Researcher: One tryptophan stands out at this site. It sits on a helix of the target, a nucleotidyltransferase domain-containing protein from Clostridia, and a lysine, a tyrosine and a histidine of the binder gather against it. The binder is a minibinder of 70 residues.
Target sequence: MLSYSAKEVAELKAYLKKKREKHEQELAKRKEAALAAAHRAAEVIHRYGLRQVWLFGSLAGEGTFSEHSDIDLAIDKLPPKIDFWRLYSDVLAAAQPFNVDSGNFGLCYA
Starting binder sequence: SKKEYVLRQLRKLRRAPELSPADRRTVNRYIRILEENPVSAAQLRPIHEFAMQAKFEVAMKRGHRPLTLN

Predicted starting complex, target first:
């Protein structure tokens, strides 16, 4: 037996709206924190002497930044003297609590 | 580990519909190699460089406009 009233339907709609709004606020706060983390990561990359850091992916406006999204950074091709894994470890420490994924490009000449 | 990081990047690439058929074959081959074999750092480096380049190429095909951070 399906049993509902106009009052029960209205209460469910209000509950779902409030739940959705709270979730959206949480994602917005997470996005702001992720942008701050991306800037801390960029500062680390700059200290290695790499001039260009780019943000891409959901944090750069390509879709929705979710609670499971990584920070996607792009950097120039590394000079041979720079160990990617040491750089990556330092970037991860600066970007906590967010995970960072990176792209490498031959952006040296587009 | 470094190998696990590269595998994660390749698996993300495998799921990307923008990946060219040639690059998809390469991604699948590299995943198989890394899952089935120990690899040295020297062997891992070109696979890692391929993954990083392919990730950026997928982003560009999606119409991404990277933002400069300063």
């Amino acid at each position: 037996m399906l049993s509902y009233s106009a009052k029960e339907v209205a209460e469910l709609k209000a509950y779902l709206k409030k739940k959705r709004e709270k979730h959206e606020q949480e994602l917005a706060k997470r996005k702001e924190a992720a942008l701050a983390a991306a800037h801390r990561a960029a500062e680390v990359i700059h200290r290695y002497g790499l001039r260009q850091v780019w943000l891409f992916g959901s944090l750069a406006g390509e879709g929705t930044f979710s609670e499971h999204s990584d920070i996607d950074l792009a950097i120039d091709k590394l000079p041979p003297k720079i160990d990617f894994w040491r750089l990556y470890s330092d970037v991860l420490a600066a970007a906590q609590p967010f995970n960072v994924d990176s792209g490498n490009f031959g952006l040296c000449y587009a | 580990s470094k190998k696990e990081y590269v595998l994660r990047q390749l698996r993300k690439l495998r799921r990307a519909p923008e990946l060219s058929p040639a690059d998809r074959r390469t991604v699948n081959r590299y995943i198989r190699i890394l899952e089935e074999n120990p690899v040295s750092a020297a062997q891992l480096r070109p696979i890692h460089e391929f993954a990083m380049q392919a990730k950026f190429e997928v982003a560009m095909k999606r119409g991404h406009r990277p933002l400069t951070l300063n």
How far can your answers be trusted?

Modeller: The structures and the binding effects both come from structure-based prediction, not measurement, so whether any design really binds is unknown. The tryptophan is the target's Trp85, beside its Phe84. The binder reaches them from its first and third helices, while its C-terminal loop runs along the target's Val53 and Leu55. The starting design is the first baseline, and a variant replaces the baseline only if it is predicted to be better.

Researcher: Lys2, on the binder's first helix, lies against the target's Trp85. Met52, on the third helix, touches the target's Phe84 and Gly103. In which direction do p.Lys2Leu and p.Met52Leu together push binding?

Modeller: Downward, by prediction, so the baseline stays. The model settles on no trustworthy arrangement, leaving no new contacts to read. Lys2Leu gives up a positive charge, which may matter, but the pair can't be separated.

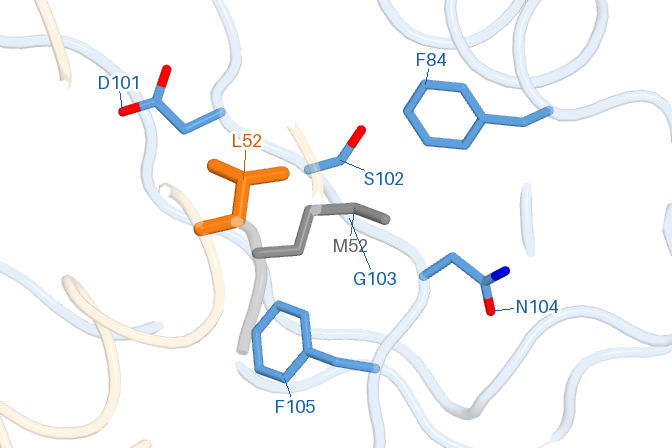
The binder's p.Met52Leu near the target's Phe84, Gly103 and Phe105, with the old side chain gray, the new one orange and target residues blue. Only one of the repeated predictions is pictured each time, with dashes for its possible hydrogen bonds; the text follows the consensus of the predictions, so the two can differ.

Researcher: Keep Met52, then. Gln53, also on helix 3, has no lasting target contact, and Leu67, in the C-terminal loop, pairs backbone to backbone with the target's Leu55 and rests on Ala60. If you tried p.Lys2Arg, p.Gln53Arg and p.Leu67Ile in the binder, what outcome for binding would you anticipate?

Modeller: Essentially no change is predicted, and the baseline stays. Arg2 still rests on Trp85, Ile67 keeps both of Leu67's contacts, and Arg53 only grazes the target's Phe105. Arg2 preserves the charge and Ile67 the greasy character, which probably explains the small effect.

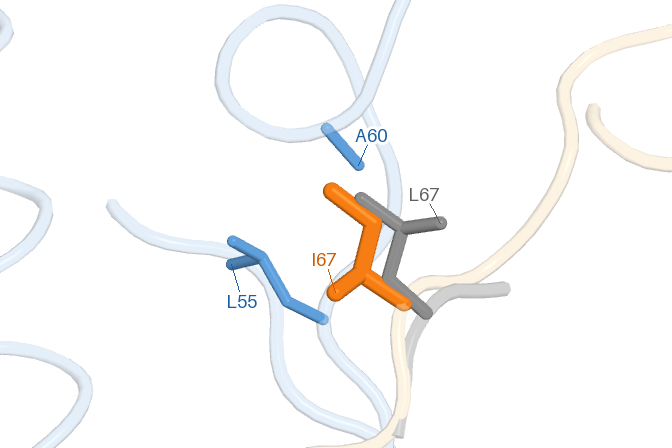
The binder's p.Leu67Ile beside the target's Leu55 and Ala60.

Researcher: Val6, on helix 1, makes no lasting contact, its neighbor Lys12 forms a salt bridge with the target's Asp101, and Asn70, at the chain's end, brushes the target's His46. Suppose p.Val6Leu, p.Lys12Arg and p.Asn70Asp were present. Would this binder become a poorer binder of the target?

Modeller: Yes, a poorer one, as modelled, and the baseline holds. The arrangement is too uncertain to supply contacts, so they can't explain the result. Arginine keeps lysine's positive charge, so charge at position 12 is not an obvious culprit.

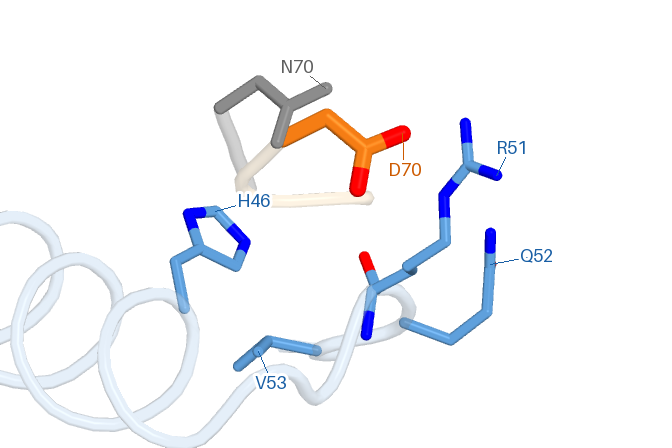
The binder's p.Asn70Asp near the target's His46, Arg51 and Gln52.

Researcher: His48, on helix 3, lies against the target's Phe84 and Trp85, and Leu67 is as before. Had the designers chosen p.His48Val with p.Leu67Ile, would the binder have held onto the target more firmly?

Modeller: Yes, more firmly, by prediction. Both replacements go into the new baseline. Val48 keeps Phe84 but leaves Trp85, and Ile67 holds Leu67's contacts. Elsewhere, Val6 now meets Trp85, and Arg45's side chain hydrogen-bonds to the backbone of the target's Pro79 and Pro80. Those new contacts may outweigh the lost one, though the pair shares the credit.

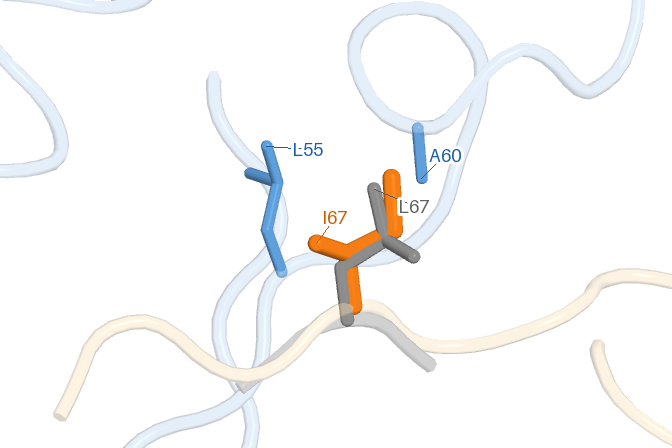
The binder's p.Leu67Ile, now paired with p.His48Val, beside the target's Leu55 and Ala60.

Researcher: In this baseline Gln53 lies on the target's Leu107 and its side chain hydrogen-bonds to that residue's backbone. Pro66, in the loop, sits against the target's Trp54. In which direction do p.Gln53Met and p.Pro66Glu push binding?

Modeller: Downward, the predictions say, so neither is kept. Met53 merely grazes Leu107 and Tyr109, while Glu66 stays on Trp54. His64 gains Gly57, but Met52 loses Phe84 and Ile75, and Lys55 loses Asn104. Methionine's inability to replace glutamine's hydrogen bond may contribute.

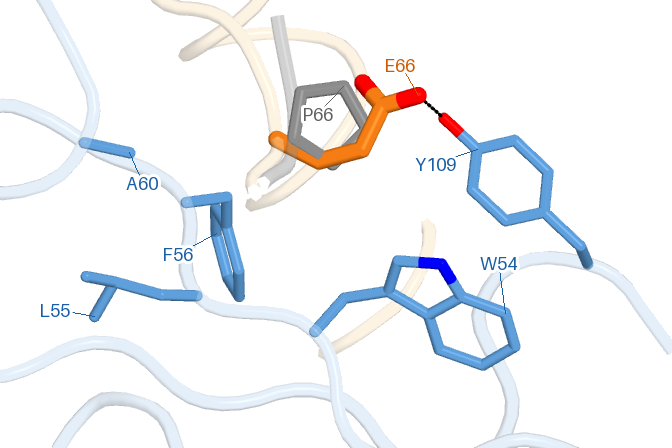
The binder's p.Pro66Glu near the target's Trp54, Leu55 and Ala60.

Researcher: Ala59, on helix 3, touches the target's Phe56. If you tried p.Ala59Lys in the binder, what outcome for binding would you anticipate?

Modeller: Essentially no change in the prediction; the baseline stays. Lys59 keeps Phe56 and adds a salt bridge with the target's Asp72. Meanwhile Gln53 loses its packing against Leu107, and the binder's Phe56 loses Ala74. Gains and losses plausibly cancel.

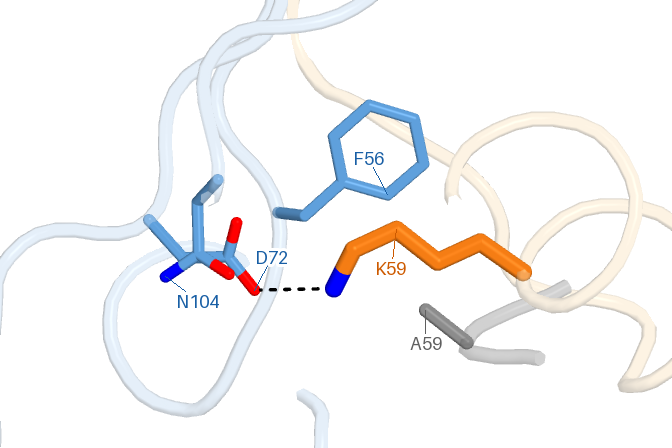
The binder's p.Ala59Lys near the target's Phe56, Asp72 and Asn104.

Researcher: Lys2 touches Trp85, Tyr5 touches Trp85 and Tyr88, Gln53 holds Leu107, and His64, in the loop, rests on the target's Glu62. Suppose p.Lys2Gln, p.Tyr5Phe, p.Gln53Asn and p.His64Asn were present. Would this binder become a poorer binder of the target?

Modeller: Yes, a far poorer one, as predicted, and none is kept. No reliable arrangement emerges. The set removes a charge at position 2 and a hydroxyl at position 5, either of which might matter, but nothing here isolates the cause.

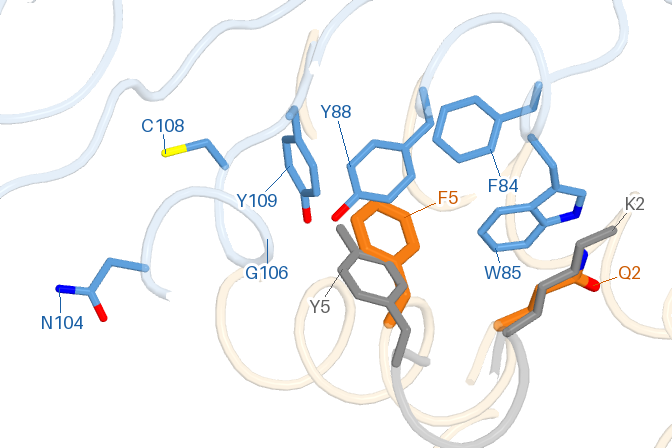
The binder's p.Lys2Gln and p.Tyr5Phe near the target's Phe84, Trp85 and Tyr88.

Researcher: The binder's Phe56, on helix 3, touches the target's own Phe56, Ala74, Gly106 and Cys108. Had the designers chosen p.Phe56Glu, would the binder have held onto the target more firmly?

Modeller: No, far less firmly, by prediction. The baseline stays. The modelled interface dissolves into uncertainty, but this replacement stands alone, so the loss is its own. A negative charge probably suits this largely greasy pocket badly.

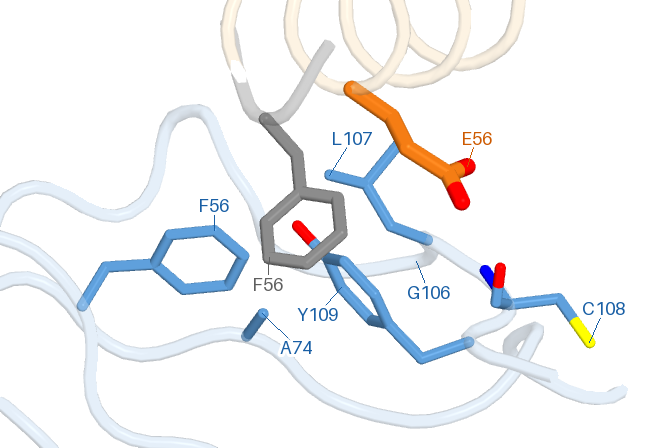
The binder's p.Phe56Glu near the target's Phe56, Ala74, Gly106 and Cys108.

Researcher: Return to Tyr5 on Trp85 and Tyr88, Ala59 on Phe56, and Pro66 on Trp54. In which direction do p.Tyr5Arg, p.Ala59Lys and p.Pro66Lys push binding?

Modeller: Steeply downward in the predictions, so all three are dropped. Again the model can't place the binder with confidence. Lys59 alone was close to neutral, so suspicion falls on Arg5, Lys66 or the combination.

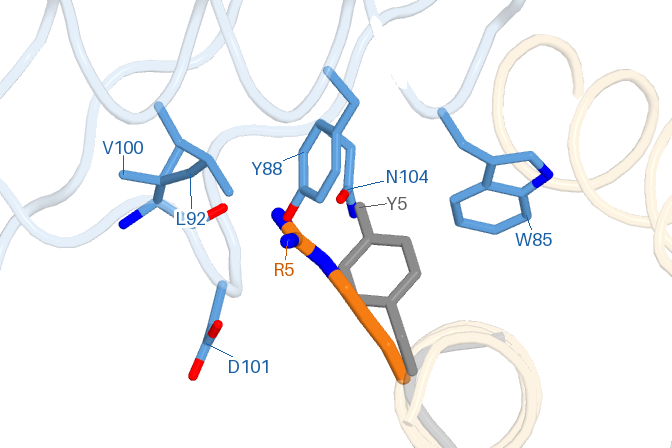
The binder's p.Tyr5Arg, laid onto the earlier design's pose, near the target's Trp85, Tyr88 and Asp101.

Researcher: Tyr5 and Phe56 keep the contacts already described, and the backbone of Arg65, in the loop, hydrogen-bonds to the target's Glu62. If you tried p.Tyr5Phe, p.Phe56His and p.Arg65Pro in the binder, what outcome for binding would you anticipate?

Modeller: A large decline is expected, and the baseline stays. There is no dependable arrangement to inspect. Histidine is more polar than phenylalanine, so His56 may suit the greasy pocket less well, but the other two could share the blame.

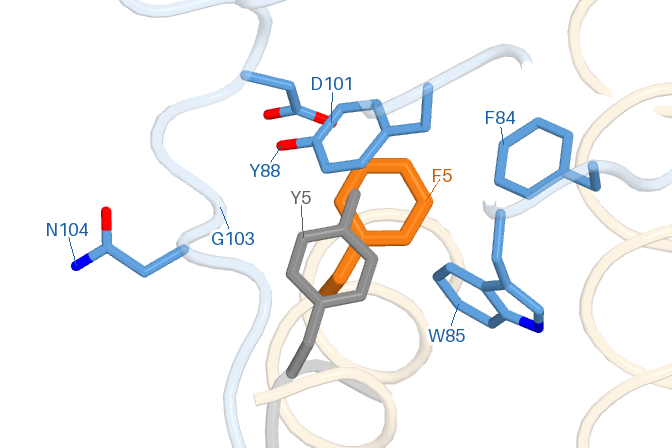
The binder's p.Tyr5Phe near the target's Phe84, Trp85 and Tyr88.

Researcher: Gln53 holds Leu107, Lys55 lies by the target's Asn104, Gly63 grazes Glu62, and Pro66 rests on Trp54. Suppose p.Gln53Met, p.Lys55Met, p.Gly63Pro and p.Pro66Glu were present. Would this binder become a poorer binder of the target?

Modeller: No, a better one, as predicted, and all four join the baseline. The binder shifts on the target. Met53 has no lasting contact, Met55 meets Phe56 and Gly103, Pro63 rests on Glu62, Glu66 touches Gln52 and Trp54, and Val48 regains Trp85. Met53 and Glu66 did worse without the other two, so Met55, Pro63 or both probably help in this company.

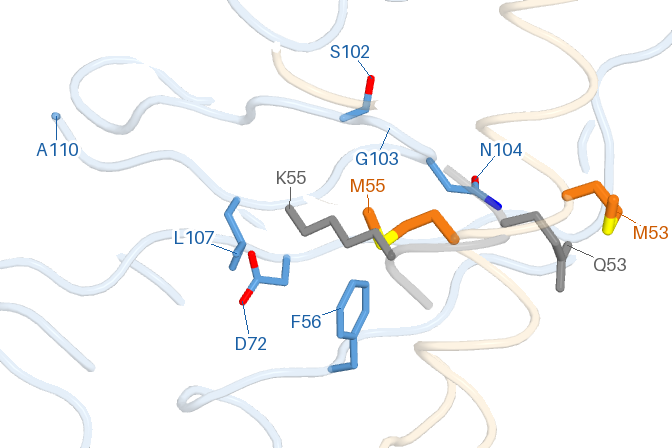
The binder's p.Gln53Met and p.Lys55Met near the target's Phe56, Gly103, Asn104 and Leu107.

Researcher: Arg45, on helix 3, now touches Leu78 and Pro80, and its side chain hydrogen-bonds to the backbone of Pro79, Pro80 and Ile82. Val48 lies on Phe84 and Trp85, Met52 on Ile75, Leu78 and Phe84, and Arg65 pairs by backbone with Leu55. Had the designers chosen p.Arg45Met, p.Val48Ile, p.Met52Phe and p.Arg65Ala, would the binder have held onto the target more firmly?

Modeller: No, less firmly, by prediction; the baseline stays. Met45 only grazes Leu78, Ile48 keeps Trp85 but not Phe84, Phe52 adds Lys77 and Asn104, and Ala65 retains the backbone pairing. Losing arginine's hydrogen bonds may be part of the cost.

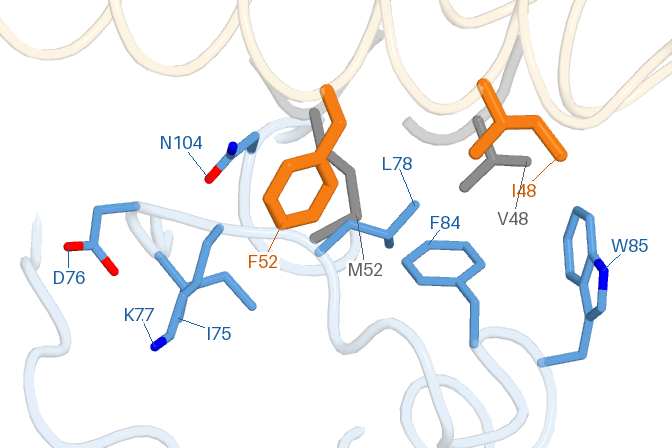
The binder's p.Val48Ile and p.Met52Phe near the target's Leu78, Phe84, Trp85 and Asn104.

Researcher: Tyr5 now touches Phe84, Trp85 and Tyr88. In which direction does p.Tyr5Lys push binding?

Modeller: Downward, as modelled, and Tyr5 stays. Lys5 leaves that aromatic cluster for Cys108, while Gln9 gains Gly106 and Leu107. In this setting, the loss of an aromatic ring among aromatic neighbors is the likely reason.

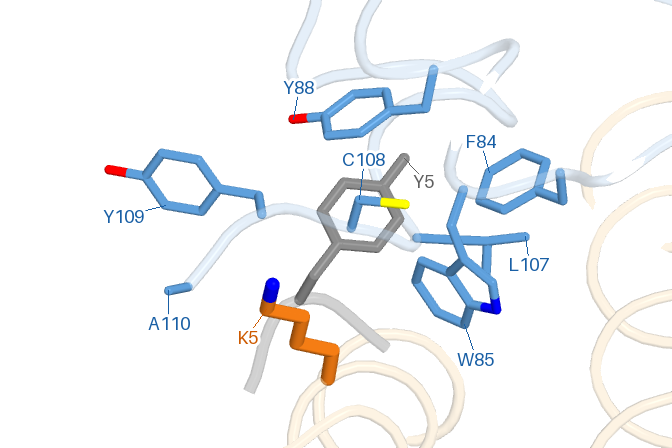
The binder's p.Tyr5Lys near the target's Phe84, Trp85, Tyr88 and Cys108.

Researcher: The binder's Phe56 now meets Trp54, Ile75 and Asp76, and His64 lies on the target's Phe56. If you tried p.Phe56Lys and p.His64Trp in the binder, what outcome for binding would you anticipate?

Modeller: A decline, on the predictions, so neither is kept. Lys56 stays on Trp54 and forms a salt bridge with Asp76, and Trp64 touches Trp54 and Phe56. The new charge pair perhaps fails to repay the greasy contact lost at Ile75.

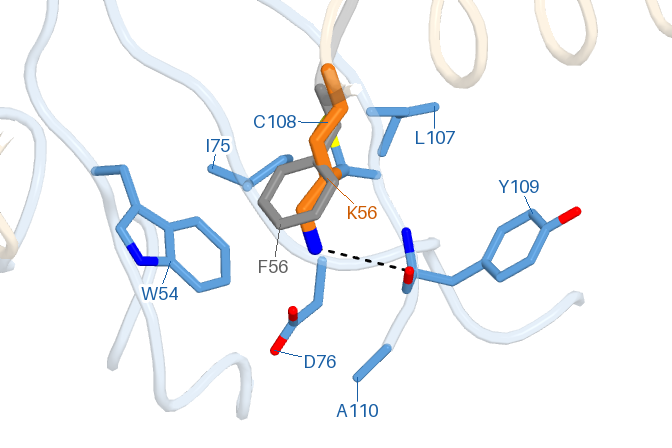
The binder's p.Phe56Lys near the target's Trp54, Ile75 and Asp76.

Researcher: Met52 touches Ile75, Leu78 and Phe84, Met60, further along helix 3, touches Trp54, and Arg62, in the loop, grazes Phe56 and Glu62. Suppose p.Met52Gln, p.Met60Ala and p.Arg62Ile were present. Would this binder become a poorer binder of the target?

Modeller: Yes, a much poorer one, by prediction. The baseline stays. Gln52 only grazes Phe84 and Gly106, Ala60 keeps Trp54, and Ile62 settles on Phe56. Arg45 also loses its hydrogen bonds. Glutamine's polarity probably fits Met52's greasy surroundings poorly, though the three came together.

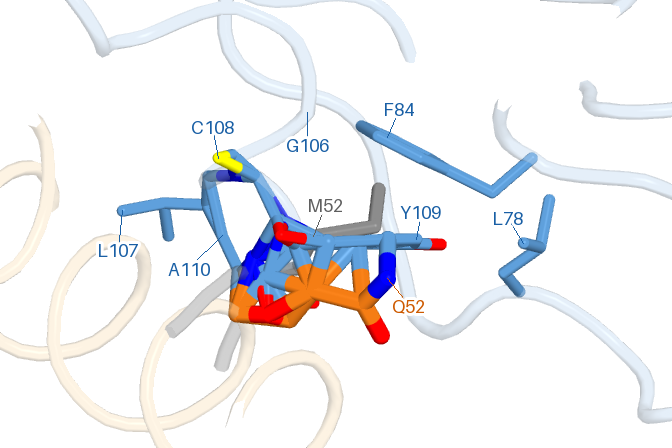
The binder's p.Met52Gln near the target's Leu78, Phe84 and Gly106.

Researcher: Val48 lies on Phe84 and Trp85. Had the designers chosen p.Val48His, would the binder have held onto the target more firmly?

Modeller: Yes, more firmly, as predicted, and His48 enters the baseline. It keeps both aromatic contacts. Lys12 gains Phe105 and the binder's Phe56 gains Ala74, while Val6 loses Trp85 and Arg45 loses Pro79 and Pro80. An aromatic ring may suit these aromatic neighbors, but valine arrived in a better variant earlier, so the preference seems to depend on the surroundings.

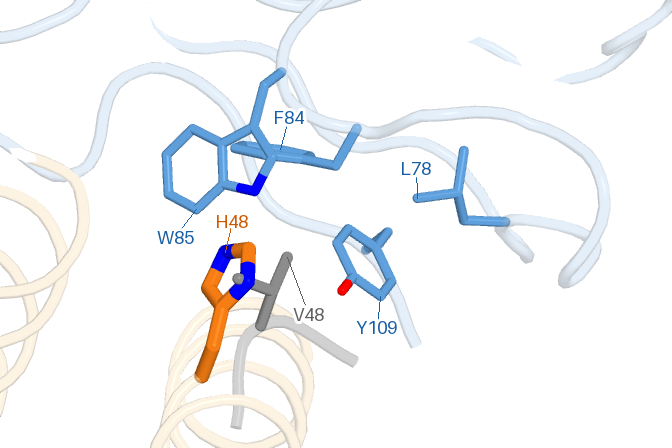
The binder's p.Val48His near the target's Phe84 and Trp85.

Researcher: Lys2 touches Trp85, Tyr5 reaches Phe84, Trp85, Tyr88 and Asp101, and Ala59 touches Phe56. In which direction do p.Lys2Arg, p.Tyr5Lys and p.Ala59Lys push binding?

Modeller: Upward, by prediction, and all three are carried forward. Arg2 and Lys5 both rest on Trp85, and Lys59 touches Phe56 and Asn104 and forms a salt bridge with Asp72. Gln9 trades Asp101 for hydrogen bonds to the backbone of Gly103 and Phe105. Lys5 alone hurt an earlier baseline, so the gain belongs to the combination; added positive charge near acidic residues may help.

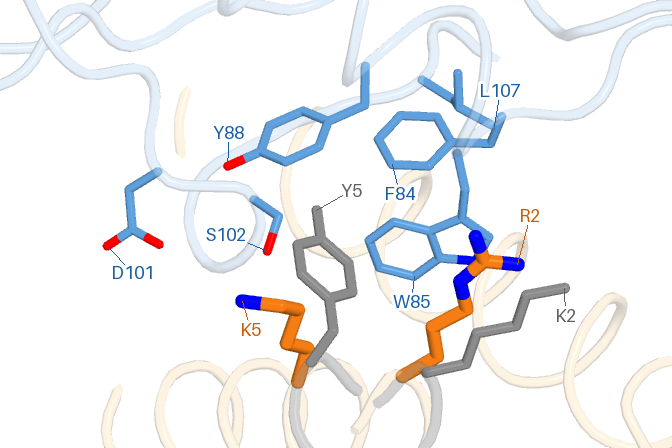
The binder's p.Lys2Arg and p.Tyr5Lys near the target's Phe84, Trp85, Tyr88 and Asp101.

Researcher: Val6 grazes Trp85. Arg65 pairs by backbone with Leu55 and touches Ala60. Ile67 nestles among Ala38, His39, Ala42, Val53 and Leu55, pairing by backbone with Val53. If you tried p.Val6Lys, p.Arg65Val and p.Ile67Thr in the binder, what outcome for binding would you anticipate?

Modeller: A large decline is predicted, and the baseline stands. The model gives no arrangement worth interpreting. Threonine is more polar than isoleucine and may fill that greasy pocket less well, but the trio leaves the cause open.

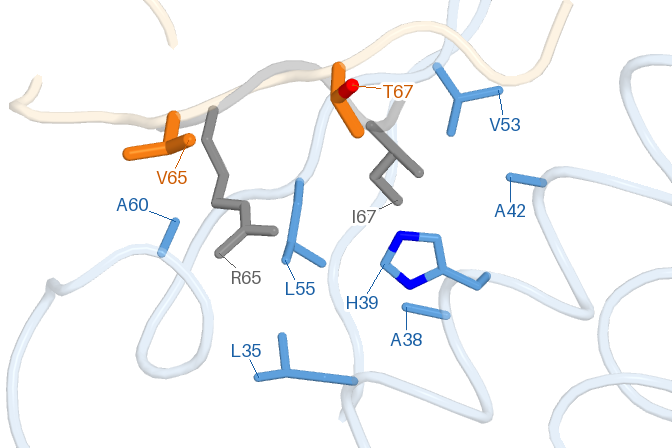
The binder's p.Arg65Val and p.Ile67Thr, laid onto the earlier design's pose, near the target's Ala38, Val53, Leu55 and Ala60.

Researcher: Which design is best overall?

Modeller: The last baseline, with Arg2, Lys5, His48, Met53, Met55, Lys59, Pro63, Glu66 and Ile67. It is predicted to be far better than the starting design.
Final binder sequence: SRKEKVLRQLRKLRRAPELSPADRRTVNRYIRILEENPVSAAQLRPIHEFAMMAMFEVKMKRPHREITLN

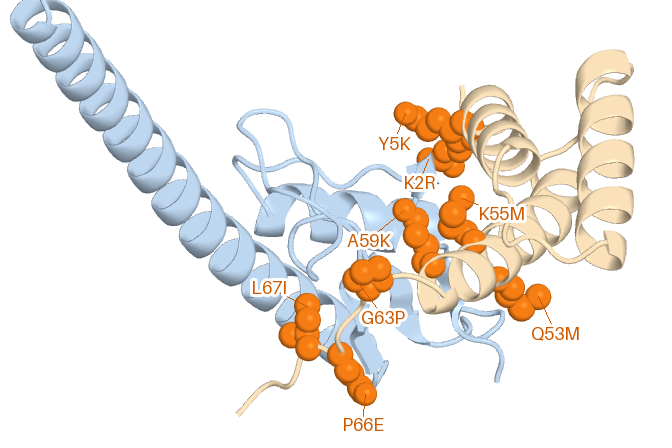
The whole final complex, with the target pale blue, the binder pale orange and the side chains that differ from the start shown as orange spheres.

Researcher: So what does this target want from a binder?

Modeller: The predictions favor a greasy core with positive charge around it. The firmest lesson is at position 56: phenylalanine fits the pocket around the target's Phe56, Ala74 and Cys108, glutamate alone is very costly, and variants with histidine or lysine there also fall. Position 52 seems to want methionine, since variants with leucine, phenylalanine or glutamine all decline, though always in company. At position 67, a greasy leucine or isoleucine serves, while threonine appears only in a failing trio.

Around Trp85, position 2 favors lysine or arginine. Position 48 accepts valine or histidine, with histidine preferred in the later setting. Position 5 depends on context: tyrosine is safer by itself, and lysine pays off only alongside Arg2 and Lys59. Lys12 and Arg8 can pair with Asp101, and Lys59 with Asp72. Arg45 is worth keeping for its hydrogen bonds to the backbone around Pro79, although its replacement was never tested alone.

What to avoid, then, is negative charge in the Phe56 pocket, polar side chains where Met52 and Ile67 sit, and judging a replacement apart from its neighbors. Met53 with Glu66 looks worse alone but better beside Met55 and Pro63.